# Mutating an antibody Fv against the small subunit of exodeoxyribonuclease 7

The surface covered by this antibody Fv lies on the small subunit of bacterial exodeoxyribonuclease 7 and consists of two helical stretches and the adjoining N-terminal loop. It is rich in charged side chains, with a few hydrophobic ones set among them. All structures and binding effects described here are inferred by computation, not observed in experiments.

Target sequence: MTKFNFEKAMERLEQIIDNLESGNLSLDESIKVFEEGVELSKKCYEKLSKAELKVKQLIKTDSGEFELGLFSEENQ

Starting design: VH: EVQLVESGGGLVQPGGSLRLSCAASGFSVDDYSMHWVRQAPGKGLEWVASIWLEFEKTYYADSVKGRFTISADTSKNTAYLQMNSLRAEDTAVYYCARLRNGKKKKIVYAFDYWGQGTLVTVSS VL: DIQMTQSPSSLSASVGDRVTITCRASQSDSDFVAWYQQKPGKAPKLLIYSATTLQSGVPSRFSGSRSGTDFTLTISSLQPEDFATYYCQQGDFRTYTFGQGTKVEIK

This is the structural model for those sequences.
């Protein structure tokens, strides 16, 4: 399974934003497209937060300090 | 040329399991959401599951939630449907379908390419 | 929960007739509606998406329209190859719902 792709996620978010900004959507359409954007944005934030934690772990290990690594397991 | 080819259908007893495959060509499965849609004999179409592979999102119809798992393998350009705890009402032709990409400024929720279907029969 | 109620369930028409199929959405005022043609033993084919947009390669005798929550597929001049079952569909990123289908028979 391919890992989450930030570039493709950002492209989809841009398309969503462009559609919302077009002024051509009814209220119901805007709600549906906006909800997709919210869910995709939450996924992006989740992945960025995990990446930040991983970088902090690598920096501490590279400094020569012993650290019990966090158990990391991808549940997806 | 875009093609979707389903395989893995067959006869299975209630409570059994089966795994369907959908081999894609002419496009990459990580550029489109991939879907399974089924059709019971003589009946209409019913959406079953979707995968947005590069976004790590999956969605299921209530009728299959907890029993079916959709997945994909980009190295094989193939989507899968793992079906567990099968019931007689799961008997259907299972189609693989691709969601059409929209244009700039327009989101689309429609299936532009479909496979030929693979028959799953759940019978004792 | 969006329900798509499609009518009629079947119809008979002659070559050259104007045929109209209607689909009613239970809750939504949304153009995320598509129309499909399915011939016996074959997969569905996309005809119309976004309520009114003709899919590439589909003959111009097919058209889609909308009035409120009523969506209509029209075949302006029925041809022998249009004998098929037609489905409407509404969706969003999470779920997709099909109408029950309309079987079009050529007299």
């Amino acid at each position: 399974m391919t890992k989450f792709n930030f570039e493709k996620a950002m492209e989809r978010l841009e398309q969503i934003i462009d559609n919302l900004e077009s002024g051509n959507l009814s209220l119901d359409e805007s709600i549906k497209v906006f909800e997709e954007g919210v869910e995709l944005s939450k996924k992006c934030y989740e992945k960025l937060s995990k990446a930040e934690l991983k970088v902090k772990q690598l920096i501490k290990t590279d400094s020569g300090e012993f650290e019990l690594g966090l158990f990391s397991e991808e549940n997806q | 040329e875009v093609q979707l080819v389903e395989s893995g259908g067959g006869l299975v007893q209630p409570g059994g399991s089966l795994r369907l495959s959908c081999a894609a060509s002419g496009f990459s499965v990580d550029d489109y959401s991939m879907h399974w849609v089924r059709q019971a004999p003589g009946k209409g179409l019913e959406w079953v599951a979707s995968i947005w592979l590069e976004f790590e999102k999956t969605y299921y119809a209530d009728s299959v939630k907890g029993r079916f798992t959709i997945s994909a393998d980009t190295s094989k350009n193939t989507a899968y449907l793992q079906m567990n705890s099968l019931r007689a009402e799961d008997t259907a032709v299972y189609y693989c379908a691709r969601l059409r990409n929209g244009k700039k400024k327009k989101i689309v929720y429609a299936f532009d390419y479909w496979g030929q279907g693979t028959l799953v029969t759940v019978s004792s | 929960d969006i329900q798509m109620t499609q009518s009629p369930s079947s119809l008979s028409a002659s070559v050259g007739d104007r045929v109209t199929i209607t689909c009613r959405a239970s809750q939504s005022d949304s153009d995320f509606v598509a129309w499909y043609q399915q011939k016996p033993g074959k997969a569905p084919k996309l005809l119309i998406y976004s309520a009114t947009t003709l899919q590439s390669g589909v003959p111009s005798r097919f058209s889609g329209s909308r009035s409120g929550t009523d969506f209509t597929l029209t075949i302006s001049s029925l041809q022998p190859e249009d004998f098929a079952t037609y489905y409407c569909q509404q969706g969003d990123f999470r779920t997709y719902t099909f109408g029950q289908g309309t079987k079009v028979e050529i007299k």

The prefixes H: and L: mark the binder's heavy and light chains, and residues without a prefix belong to the target. Numbering runs sequentially along each chain.

In the starting model, CDR-H2 meets the target's N-terminal region and reaches across to E39, L40, K43 and K47. CDR-H3 lies over Q15, I16, N19 and V33, while the light chain covers the largely acidic stretch from S26 to E39. Each mutant is made from the best design so far and compared with it.

## H:F55V

H:F55, in CDR-H2, rests against K8, A9, R12 and L40, spanning both helical stretches. With valine in its place, predicted binding is much weaker. The mutant cannot be placed reliably on the target, but valine is probably too short to cover the same surface. Phenylalanine stays.

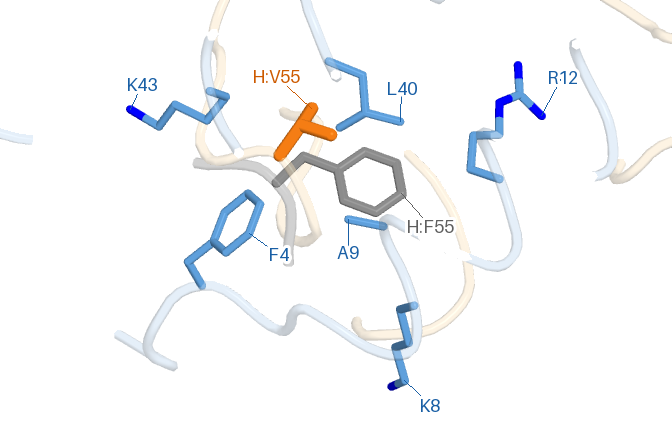
H:F55V laid onto the earlier design's pose, with the old side chain in gray, the new one in orange and target residues, including K8, A9, R12 and L40, in blue. Here and below, any dashes link polar atoms that lie close in one sampled model; the text follows the consensus of the predictions, so the two can differ.

## H:F55I

Isoleucine, one carbon larger than valine, now replaces the same ring against K8, A9, R12 and L40. The modelled interface deteriorates sharply, and no dependable binding geometry emerges. Hydrophobicity alone seems insufficient: a flat ring may fit along the lysine and arginine side chains in a way that a branched group cannot.

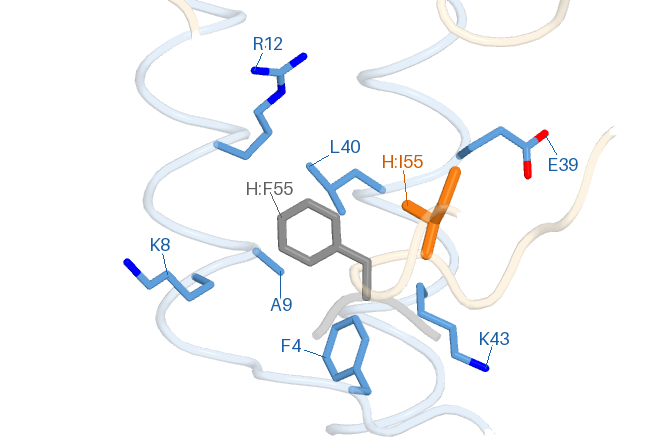
H:F55I among target residues including K8, A9, R12 and L40.

## L:F93M

In CDR-L3, L:F93 lies along E35, E36 and E39. Changing it to methionine weakens predicted binding and leaves the arrangement of the complex uncertain. Glutamates offer nonpolar methylene groups beneath their charged tips, and a rigid ring may cover these better than a flexible chain does.

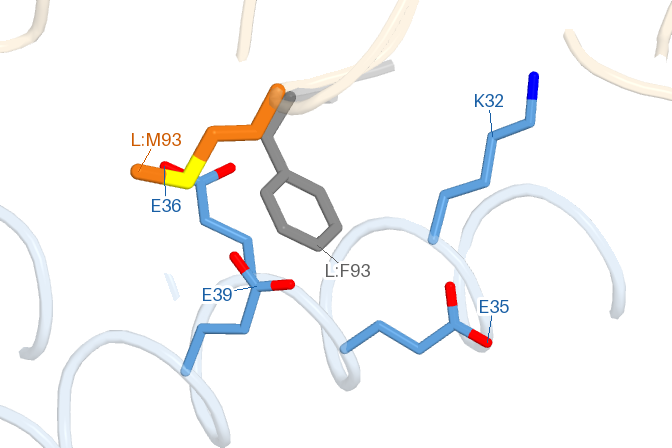
L:F93M beside target K32, E35, E36 and E39.

## H:L53A

This mutation trims a CDR-H2 leucine that contacts M1, the target's first residue. The modelled interface improves, and the mutant becomes the best design so far. H:A53 sits against T2, and nearby H:E56 gains contact with K3. A smaller side chain plausibly lets the target's N-terminal loop settle closer to CDR-H2.

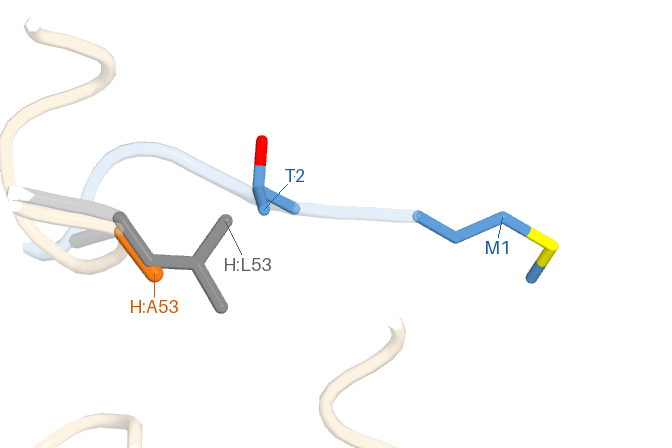
H:L53A next to target M1 and T2.

## H:F55W

Tryptophan offers a larger aromatic group to the site that H:F55 occupies among K8, A9, R12 and L40. Predicted binding is far weaker, and the model gives no trustworthy placement. Taken with valine and isoleucine, this suggests that the site selects for size and shape, with the indole perhaps too bulky.

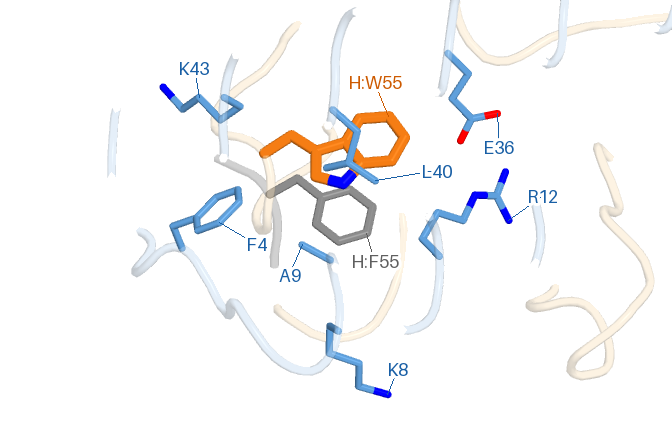
H:F55W with surrounding target residues, including K8, A9, R12 and L40.

## H:K103R

H:K103, in CDR-H3, makes no consistent contact with the target, and arginine preserves its positive charge. The result is a large deterioration of the modelled interface, with no well-defined complex. The contacts do not explain this loss.

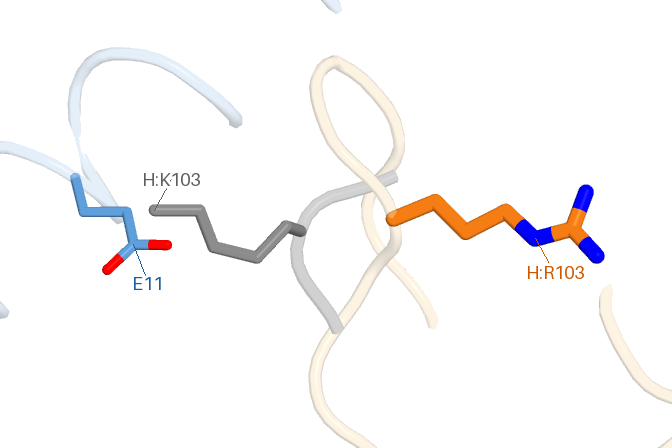
H:K103R shown with target E11.

## H:K106E + L:R94E

Both mutations reverse a positive charge. H:K106 hydrogen-bonds to Q15 through its backbone, while L:R94, in CDR-L3, now forms salt bridges with E35 and E39. Together they make predicted binding weaker, and neither is kept.

H:E106 retains the backbone bond, but L:E94 loses steady contact with the target. The bond from H:Y59 to E39 also disappears, although H:E54 gains contact with N5. Placing a carboxylate near the target's glutamates is the likelier cause, but the pair does not separate the two effects.

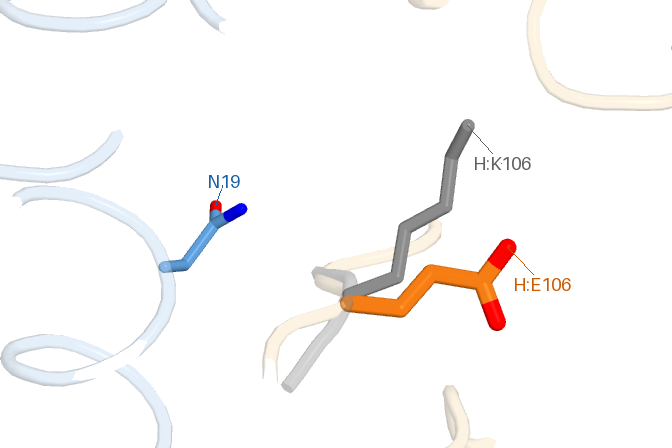
H:K106E shown with target N19.

## H:I107S

H:I107, in CDR-H3, nestles among Q15, I16, N19 and V33. When serine replaces it, predicted binding becomes much weaker. The new contacts cannot be read with confidence, but a small polar group would presumably leave the hydrophobic I16 and V33 poorly covered.

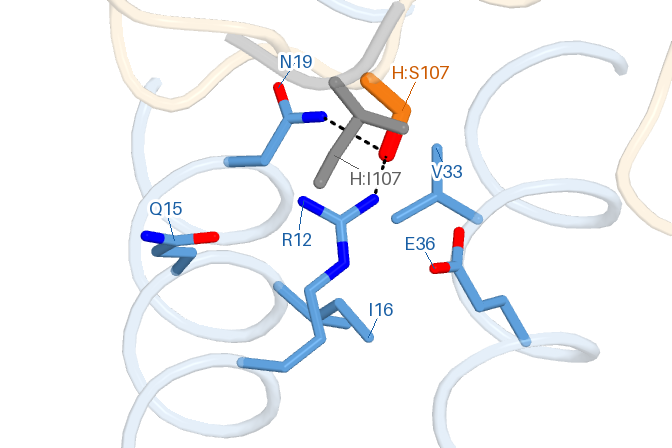
H:I107S among target residues including Q15, I16, N19 and V33.

## H:D31F + L:F32L

This mutant adds a ring in CDR-H1, where H:D31 forms a salt bridge with K8, and removes one in CDR-L1, where L:F32 lies against E29, K32 and V33. The modelled interface deteriorates greatly, and the Fv finds no reliable position. Loss of the charge pair, reduced packing by leucine, or both could be responsible.

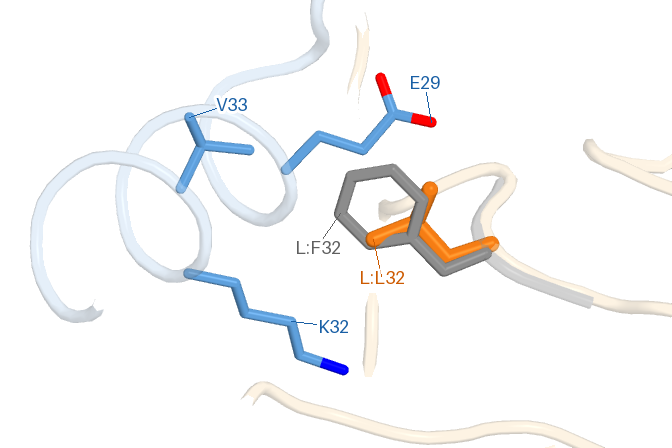
L:F32L laid onto the earlier design's pose, beside target E29, K32 and V33.

## L:R94Y

Here a neutral tyrosine replaces the arginine that pairs with E35 and E39. Much weaker predicted binding follows. Although the mutant's geometry is unresolved, this single mutation shows that the position matters in the model, probably because its positive charge complements the acidic helix face.

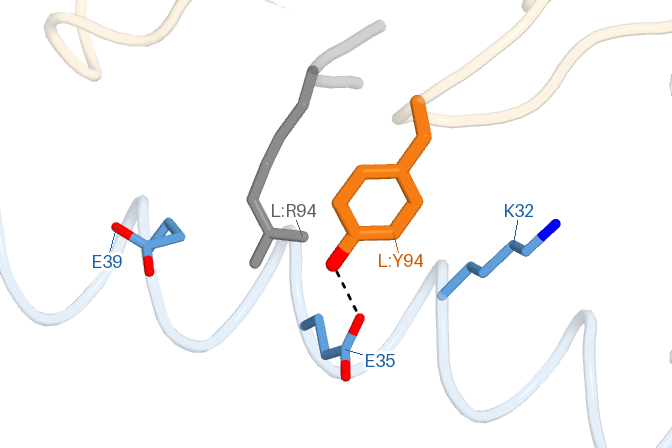
L:R94Y near target K32, E35 and E39.

## H:F55N

Asparagine puts a small, planar amide where H:F55 meets K8, A9, R12 and L40. The modelled interface deteriorates severely, with no convincing placement of the binder. The amide likely supplies neither the reach nor the nonpolar area of the phenyl ring. The best design so far still carries only H:L53A.

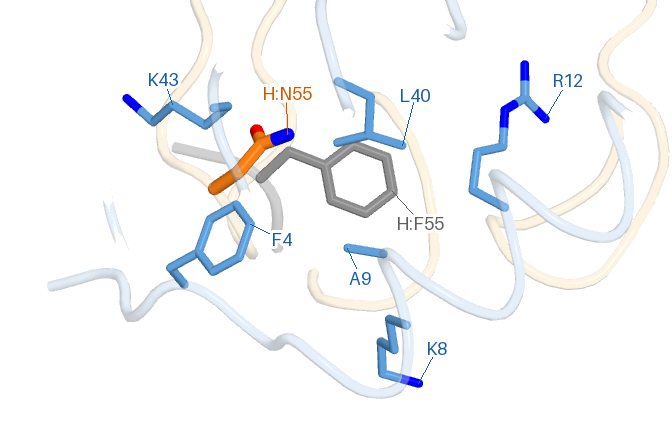
H:F55N laid onto the earlier design's pose, near target K8, A9, R12 and L40.

## H:E54S

H:E54 touches K8 and shares a backbone-to-backbone hydrogen bond with N5. Serine shortens the side chain and removes its charge. Predicted binding is stronger, so H:E54S is carried forward with H:L53A.

H:S54 keeps both interactions, and the contacts therefore offer no direct explanation. A main-chain bond does not require glutamate, and serine may cost less to withdraw from water as the surfaces meet.

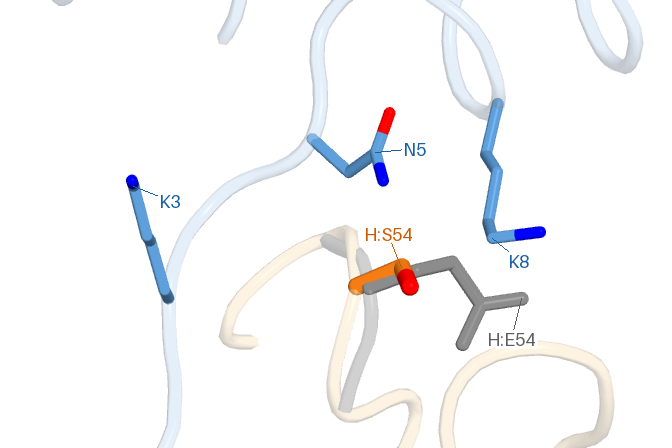
H:E54S beside target K3, N5 and K8.

## L:F32R

Arginine brings a positive charge to the spot where L:F32 covers E29, K32 and V33. This mutant has far weaker predicted binding. L:R32 only grazes N19, L25, E29 and V33, and backbone hydrogen bonds from H:I107 to N19 and from L:D29 to D28 are lost.

A new backbone bond from H:K103 to Q15 and a salt bridge from L:D92 to K32 evidently do not compensate. Despite the nearby acid, this site appears to favor broad nonpolar contact over charge.

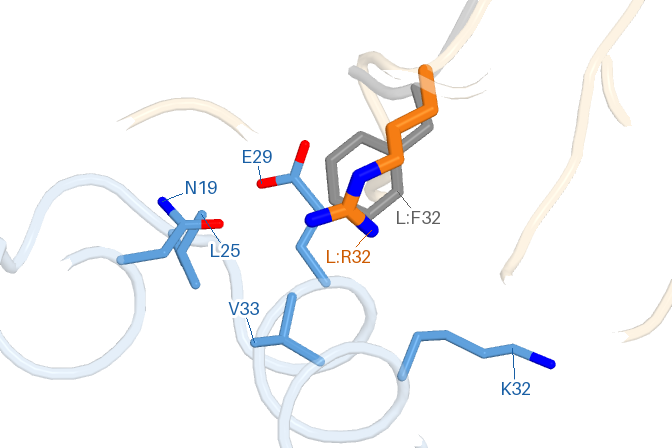
L:F32R with target N19, L25, E29, K32 and V33.

## H:I107Q + L:S28R

In the best design so far, H:I107 contacts R12, Q15, I16, N19 and V33, while L:S28, in CDR-L1, only brushes D28 and K32. With glutamine and arginine at these respective positions, the modelled interface deteriorates markedly.

H:Q107 hydrogen-bonds to R12, still touches Q15 and V33, and keeps a backbone bond to N19, but it no longer packs against I16 or N19. L:R28 merely skims D28. Backbone bonds from H:K106 to Q15 and from L:D29 to D28 vanish. Poorer hydrophobic packing would agree with the H:I107S result, though L:S28R may contribute.

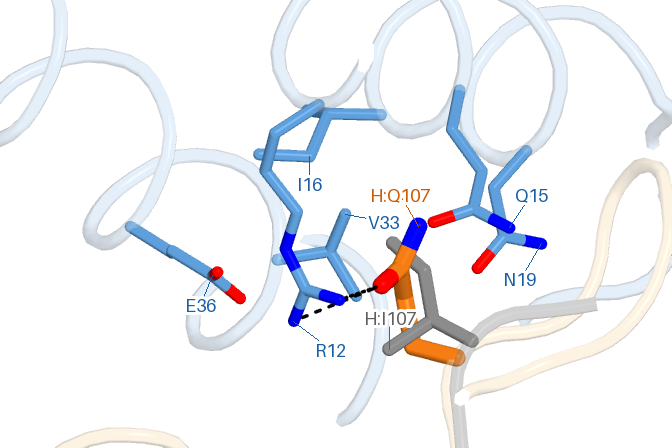
H:I107Q among target residues including R12, Q15, I16, N19 and V33.

## H:K103M + L:R94L

Two basic residues become hydrophobic: H:K103, which has no stable target partner, and L:R94, which pairs with E35 and E39. Predicted binding is weaker, and both mutations are set aside.

H:M103 makes a backbone hydrogen bond to Q15, H:K104 gains a salt bridge with D18, and H:T74 meets T2. L:L94, however, makes no lasting contact. As with the other replacements of L:R94, the missing salt bridges are a plausible cause, although the effect of H:K103M is not isolated.

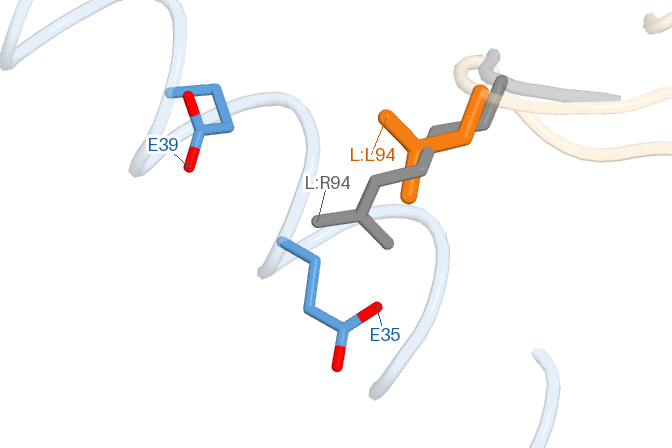
L:R94L near target E35 and E39.

## H:K57S

H:K57, in CDR-H2, forms its own salt bridge with E39. Substituting serine leaves predicted binding essentially unchanged, and the lysine is retained. H:S57 has only glancing contact with K43, and L:R94 loses its bridge to E39 as well. Charge pairing with E39 may therefore add little, as often happens when ion pairs compete with water.

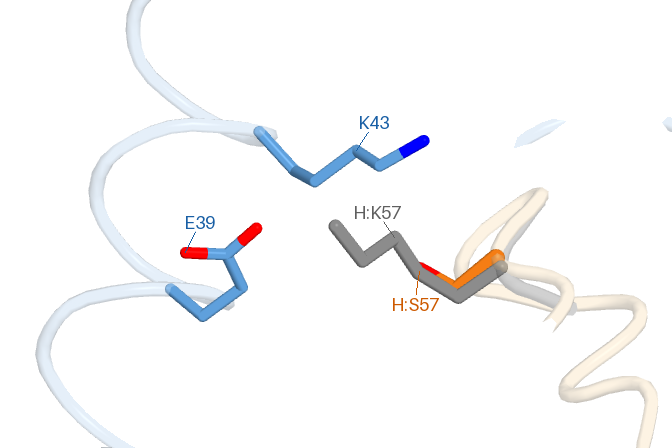
H:K57S beside target E39 and K43.

## H:R100M + L:F32W

Methionine replaces H:R100, a CDR-H3 residue without persistent target contact, and tryptophan enlarges the L:F32 ring that lies against E29, K32 and V33. The modelled interface improves, and both mutations join the best design so far.

L:W32 covers the same residues, while H:M100 remains without a steady partner. Nearby, L:S30 gains contact with E29, L:D92 forms a salt bridge with K32, and L:F93 also reaches K32. The larger ring may seat the light chain more snugly, but methionine could act indirectly on CDR-H3, so the credit belongs to the pair.

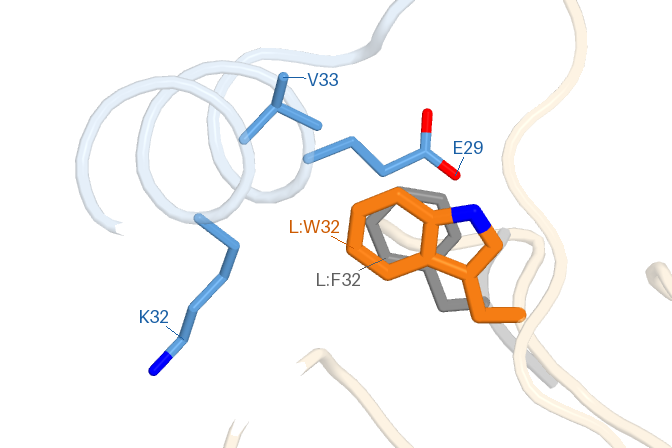
L:F32W with target E29, K32 and V33.

## H:I107K

Lysine introduces a long chain with a charged tip where H:I107 contacts Q15, I16, N19 and V33. Predicted binding weakens greatly, and isoleucine stays.

H:K107 still touches V33 and forms a salt bridge with E36, but it lies close to the like-charged R12. H:Y109 loses its hydrogen bond to E36, and H:E56 its contact with K3. The new ion pair apparently cannot repay the lost packing and the likely repulsion.

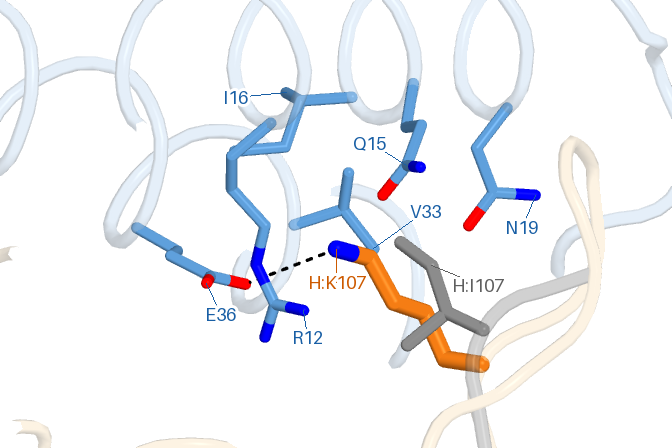
H:I107K among target residues including R12, I16, V33 and E36.

## The final design and what the target wants

The best design overall carries H:L53A + H:E54S + H:R100M + L:F32W. Its predicted binding is much stronger than that of the starting design, and its interface is modelled with moderate confidence.

Final design: VH: EVQLVESGGGLVQPGGSLRLSCAASGFSVDDYSMHWVRQAPGKGLEWVASIWASFEKTYYADSVKGRFTISADTSKNTAYLQMNSLRAEDTAVYYCARLMNGKKKKIVYAFDYWGQGTLVTVSS VL: DIQMTQSPSSLSASVGDRVTITCRASQSDSDWVAWYQQKPGKAPKLLIYSATTLQSGVPSRFSGSRSGTDFTLTISSLQPEDFATYYCQQGDFRTYTFGQGTKVEIK

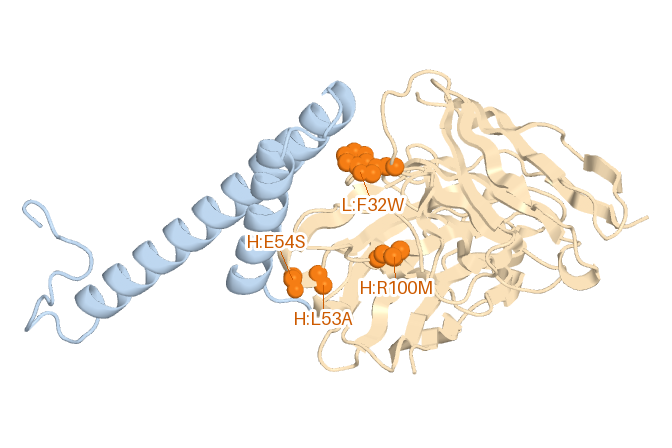
The whole final complex, with the target in pale blue, the binder in pale orange and the side chains that differ from the start as orange spheres.

Although this surface is highly charged, the predictions favor well-fitted nonpolar side chains at its main contact sites. They prefer phenylalanine at H:55, against K8, A9, R12 and L40, and isoleucine at H:107, over I16 and V33. On the light chain they favor aromatic rings: phenylalanine at L:93 along the glutamates, and a ring at L:32 over E29, K32 and V33, where tryptophan does best when accompanied by H:R100M.

Around these sites, the predictions favor arginine at L:94, facing E35 and E39, whereas the charge at H:57 appears dispensable. Small residues at H:53 and H:54 suit the target's N-terminal region, with the backbone bond to N5 preserved.

The predictions argue against aliphatic, polar or bulkier replacements for H:F55, polar or charged residues at H:107, arginine at L:32, and removal of the positive charge at L:94. They also disfavor H:K103R, so even a conservative change without steady contacts needs checking. In these models, a new hydrogen bond or salt bridge does not make up for lost packing at a central site.